Designing a minibinder for an archaeal plasmid stabilization protein

The starting design is a 70-residue minibinder for which the model finds no reliable placement on the target, a plasmid stabilization protein from Archaea. Every structure and every effect on binding described here is computed, and none is measured.

Target sequence: MSYEVLIAAEINEFLQNRSGKTRGIIKENLKKLEENPYPGGGPGDRERLPLKGEKRFRMHIGGTWTAFYSILEDEREIRISEILPIGEAHKKYGY

Starting design: QVSPDRLVRHIVDFARRGDPDRQLYVPLSADDSIQRIVYGVAVVLARDGLMSEEEYEEAAREQLRRHLAQ

Each step edits the best binder so far, called the template, and is compared with it. Edited positions always belong to the binder, and residues of the target are identified as such.

1. The first step combines D13E, in the first helix, with Y25F and V26L, in the binder's strand. Without a settled pose, the old residues have no contacts to assign. The design scores above the start and becomes the template. E13 forms a salt bridge with target R79, and F25 lies across target L6, I7, A8, R79 and S81. L26 touches target A9 and makes a backbone hydrogen bond with target I7, as in strand pairing. Glutamate's longer reach and phenylalanine's nonpolar ring plausibly suit this surface, but the edits cannot be credited separately.

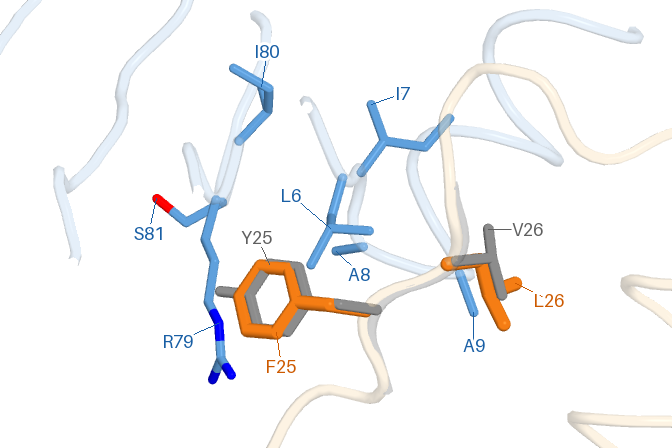
Y25F and V26L beside target L6, I7, A8, A9, R79, I80 and S81, with old side chains in gray, new ones in orange and target residues in blue. Each close-up shows one of several predicted models, with close polar atoms joined by dashes; the text goes by what most predictions agree on, which may be fewer bonds.

2. L26A shortens the strand residue that bonds to the backbone of target I7 and rests against target A9. The variant ranks lower and is dropped. It no longer has a dependable pose. Alanine can make the same backbone bond, so leucine probably contributes through its nonpolar bulk or by better supporting an extended strand.

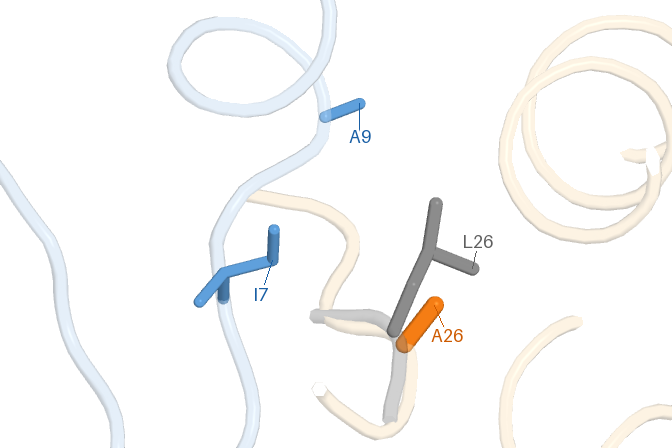
L26A with target I7 and A9.

3. L24Y changes the loop residue just before the strand, whose backbone is hydrogen-bonded to that of target A9. Predicted affinity falls, and the template stays. The binder's placement becomes uncertain. Since the old contact uses only the main chain, it offers no direct explanation, though a large ring may fit this loop less well.

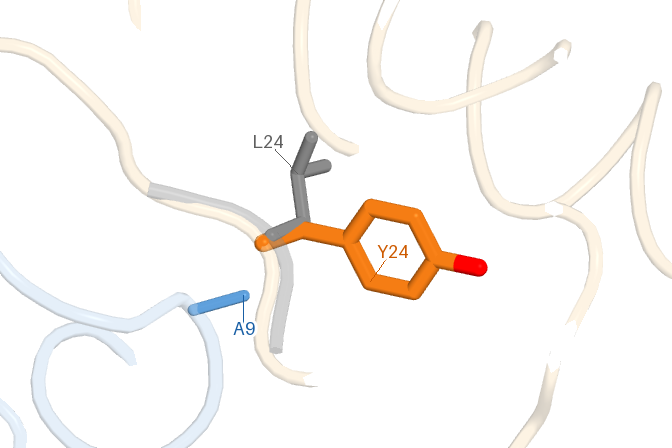
L24Y with target A9.

4. R9W replaces an arginine in the first helix that pairs with target E77 but also lies near the like charge of target R79. The edit is predicted to impair binding and is not kept. W9 finds no lasting contact, while binder R6 takes up a salt bridge with target E77 and binder L24 touches target A9. A neutral ring removes the possible repulsion along with the attraction, apparently a poor trade here.

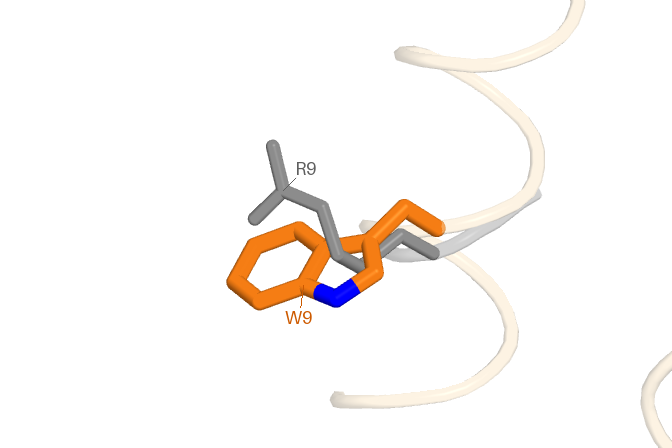
R9W, with the old binder superimposed on the new pose and no target residue near enough to draw.

5. L24Y is now paired with F25Y. L24 has its backbone bond to target A9, and F25 covers target L6, I7, A8, R79 and S81. The pair scores far below the template and is discarded. No trustworthy pose remains. The drop is larger than for L24Y alone on the same template, suggesting that a hydroxyl on ring 25 adds a cost, perhaps because a polar group is hard to bury there.

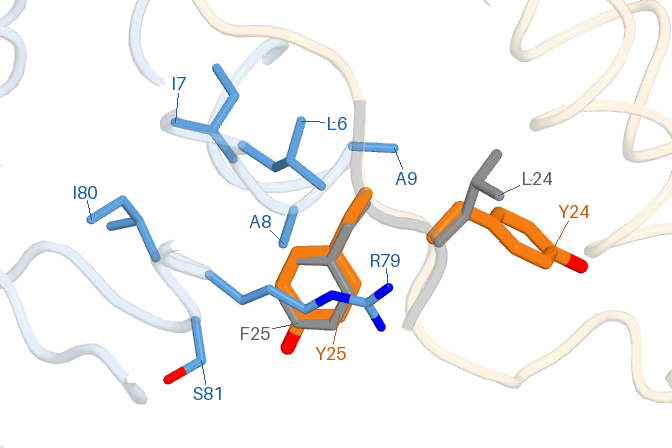
F25Y and L24Y with target L6, I7, A8, A9, R79, I80 and S81.

6. R17S alters a loop residue that has no consistent contact with the target. This design ranks higher and becomes the template. S17 makes no steady contact either, but binder R6 now touches target E4 and forms a salt bridge with target E77. The benefit seems indirect, possibly from a shift in how the first helix sits.

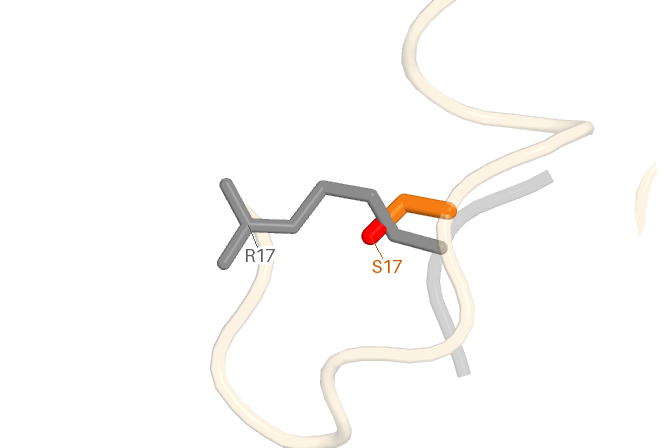
R17S, with no target residue within drawing range.

7. L24V and D32T come together. L24 bonds to the backbone of target A9, and D32, in the second helix, hydrogen-bonds to target Q16. Predicted affinity falls, so neither edit is carried forward. V24 keeps the backbone bond, but T32 only grazes target N12 and Q16, and binder H10 loses a hydrogen bond to target E77. The lost polar contacts are a plausible cause, although valine may share the blame.

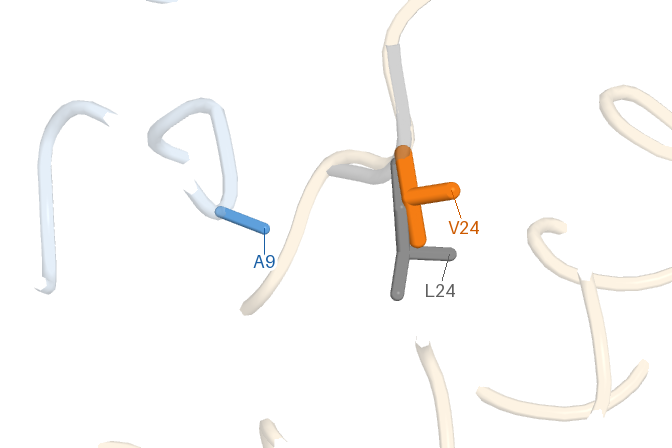
L24V with target A9.

8. E13V puts a small nonpolar side chain in place of the glutamate paired with target R79. The result scores below the template, which stands. V13 makes no stable contact. Binder F25 gains a contact with target I80, but binder H10 loses its bond to target E77 and binder L26 leaves target A9. Position 13 likely needs a negative charge to complement the arginine.

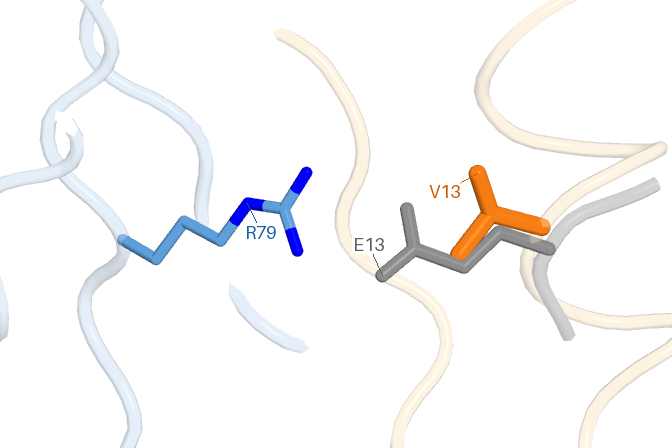
E13V with target R79.

9. This step applies E13D, Q23E and F25M. E13 pairs with target R79, and F25 covers the patch around target L6. Q23, in the loop, lies against target A8, E10 and S81, hydrogen-bonding to E10 and to the backbone of S81. The combination is predicted to impair binding greatly and is rejected. The model cannot place it with confidence. Each edit is suspect: aspartate has less reach, methionine lacks a flat ring, and glutamate brings a negative charge toward target E10.

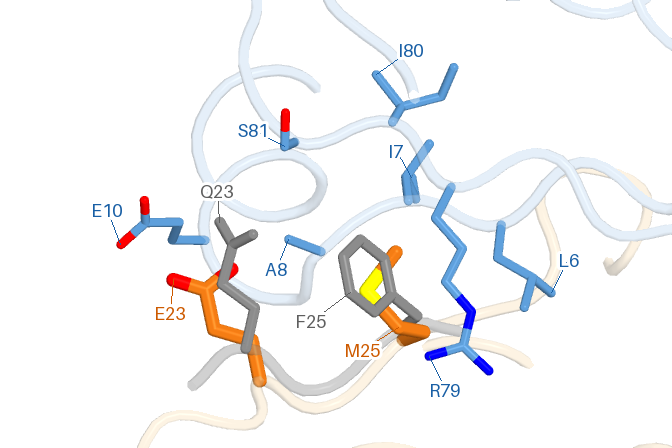
F25M and Q23E with target L6, I7, A8, E10, R79, I80 and S81.

10. Q35F replaces a glutamine in the second helix that touches and hydrogen-bonds to target N12. Predicted affinity rises sharply, giving a new template. F35 settles against target I7, A9 and N12, while binder D32 now hydrogen-bonds to target N12 and rests on target Q16. Binder R6 gives up its contacts with target E4 and E77, and binder H10 leaves target L6. The ring probably succeeds by covering nonpolar surface while D32 satisfies the asparagine. A hydrogen bond can be worth trading when a neighbor can supply another.

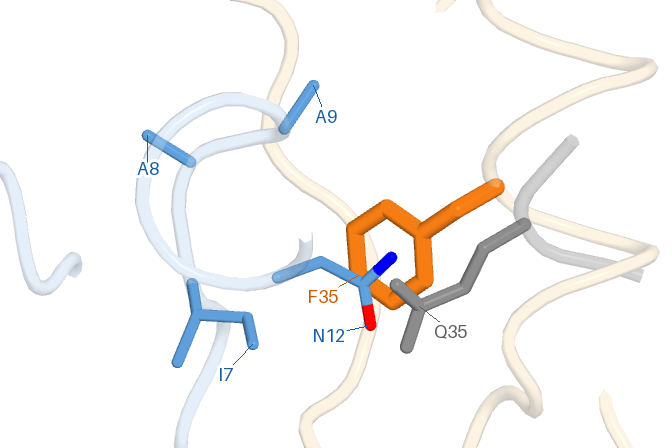
Q35F with target I7, A8, A9 and N12.

11. Q23L is combined with D32S. Q23 touches target A8 and S81 and bonds to the S81 backbone, while D32 bonds to target N12 and touches target Q16. The design ranks lower, and both edits are dropped. L23 still meets target A8 and S81, and S32 still meets target Q16, but both hydrogen bonds are gone. Mere contact seems an inadequate substitute, though the cost cannot be divided between the sites.

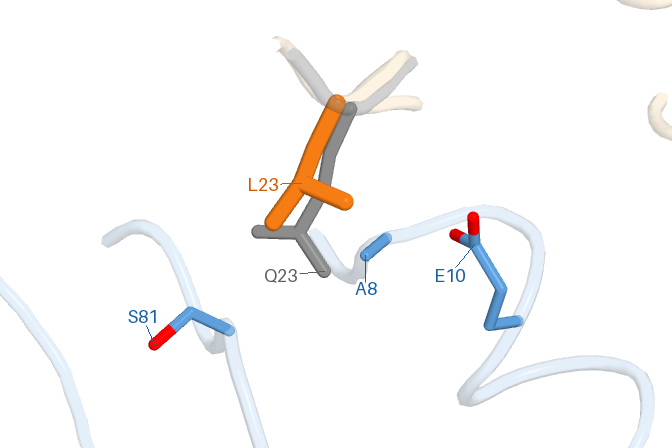
Q23L with target A8, E10 and S81.

12. S33R and Y39H both fall in the second helix, where S33 has no regular target contact and Y39 leans on target A9. The pair is predicted to improve binding and enters the template. R33 makes no regular contact either, and H39 still leans on target A9. These unchanged contacts do not explain the gain.

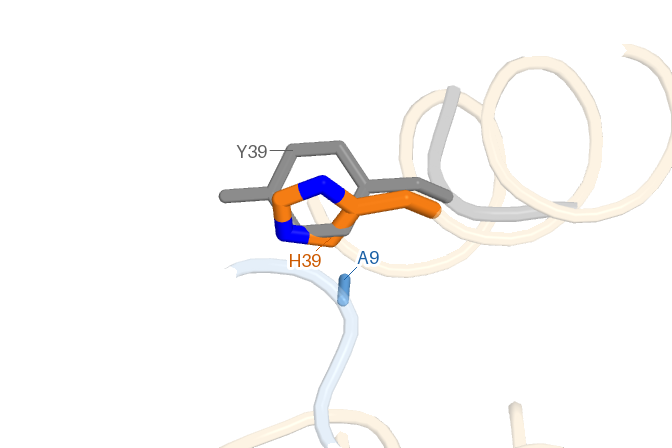
Y39H with target A9.

13. R9F is tried with L24Y. R9 pairs with target E77 near target R79, and L24 holds its backbone bond to target A9. The variant scores far below the template and is set aside. F9 has no persistent contact, whereas Y24 keeps the backbone bond this time. As with R9W, losing the salt bridge probably matters. L24Y was also unfavorable alone, so both edits may contribute.

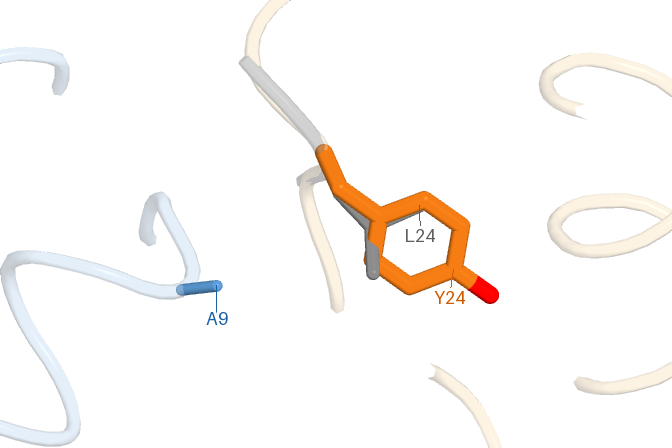
L24Y with target A9.

14. V41I, in the second helix, accompanies L50G, in a loop. Neither old residue has a steady contact with the target. The design ranks higher and takes over as the template. I41 and G50 likewise make no steady contact, so the interface offers no explanation. An effect on the binder's own fold is possible.

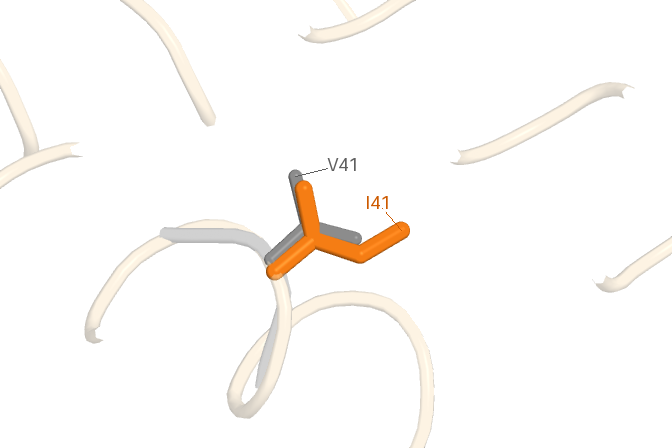
V41I, with no target residue close enough to show.

15. E13Q and L26M change the residue paired with target R79 and the one bonded to the backbone of target I7. Predicted affinity falls steeply, and the template is retained. M26 preserves the backbone bond, but Q13 only brushes target R79. Glutamine has glutamate's length without its charge, which supports the charge argument from step 8. The more flexible methionine may add to the loss.

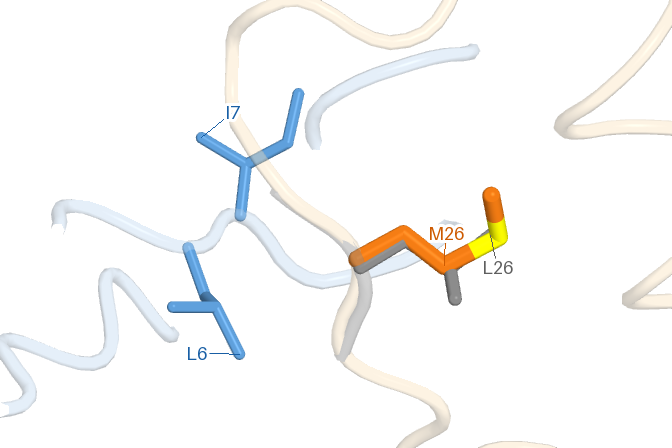
L26M with target L6 and I7.

16. F25Y and F35H make two interface rings more polar. F25 covers target L6, I7, A8, R79 and S81, and F35 covers target I7, A9 and N12. The pair scores below the template and is not adopted. Y25 keeps the same partners, H35 loses target A9, and binder R9 regains a salt bridge with target E77 that had lapsed. Both patches appear to prefer a nonpolar ring, though this step isolates neither.

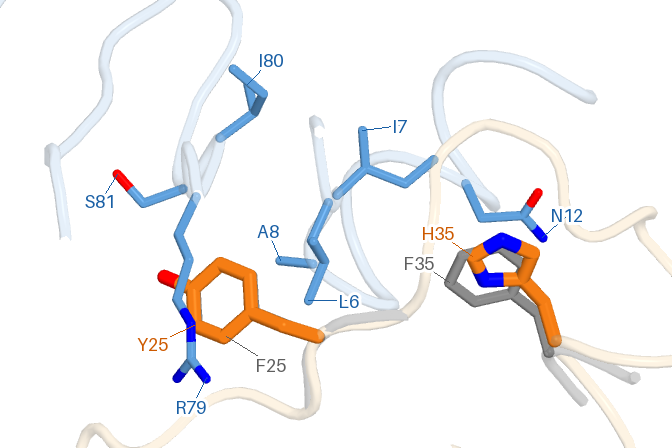
F25Y and F35H with target L6, I7, A8, N12, R79, I80 and S81.

17. Q23N removes one methylene from the glutamine that touches target A8 and S81 and hydrogen-bonds to target E10 and the S81 backbone. The edit is predicted to impair binding severely and is rejected. N23 retains only the contact with target A8. The amide group is the same, so the likely problem is that it can no longer reach its partners.

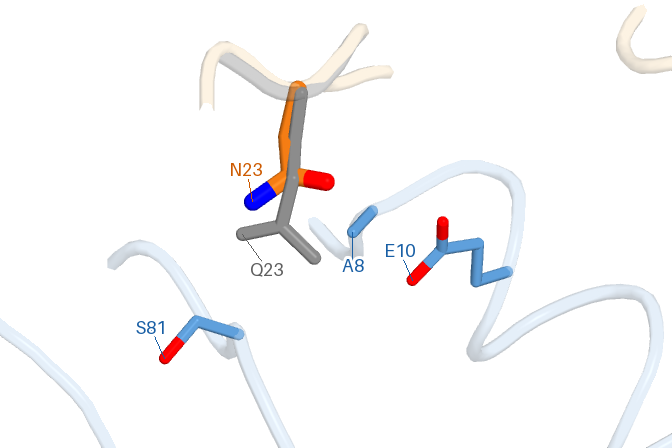
Q23N with target A8, E10 and S81.

The best design is the template from step 14, carrying D13E, R17S, Y25F, V26L, S33R, Q35F, Y39H, V41I and L50G. It ranks far above the start, and its interface is predicted with confidence.

Final design: QVSPDRLVRHIVEFARSGDPDRQLFLPLSADDRIFRIVHGIAVVLARDGGMSEEEYEEAAREQLRRHLAQ

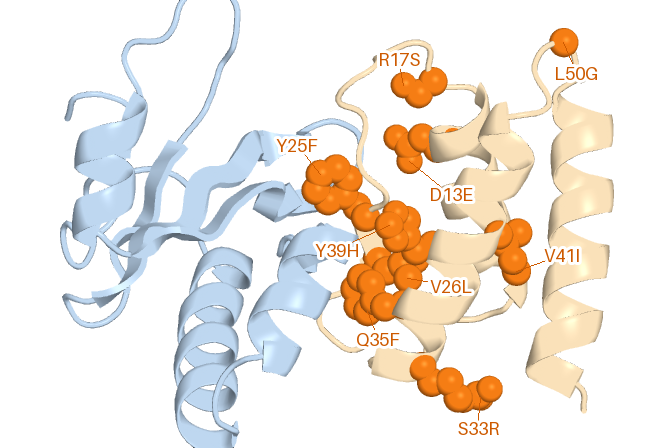
The whole final complex, with the target in pale blue, the binder in pale orange and side chains that differ from the start as orange spheres.

The predictions favor a binder that runs alongside the target's first strand, with the backbones of binder L24, L26 and L28 bonding to target A9, I7 and V5. Leucine is preferred among the residues tried at 24 and 26. Binder L28 also nestles among target V5, I7, K27, L30 and K31, and binder P27 touches target E4, though neither position was varied. Nonpolar rings suit the neighboring patches: binder F25 over target L6, I7, A8, R79 and S81, and binder F35 over target I7, A9 and N12, with binder H39 also against A9.

Around this core, the predictions favor polar side chains of matching charge and reach. Binder E13 pairs with target R79, binder Q23 bonds to target E10 and S81, and binder D32 bonds to target N12. In the final pose binder R6 pairs with target E4, while arginine remains preferable to a ring at binder position 9 even though its salt bridge comes and goes. The binder changes to avoid are removing the charge at 13, shortening 23, placing tyrosine at 24 or alanine at 26 and, on the weaker evidence of combined edits, making the rings at 25 and 35 more polar or replacing the aspartate at 32.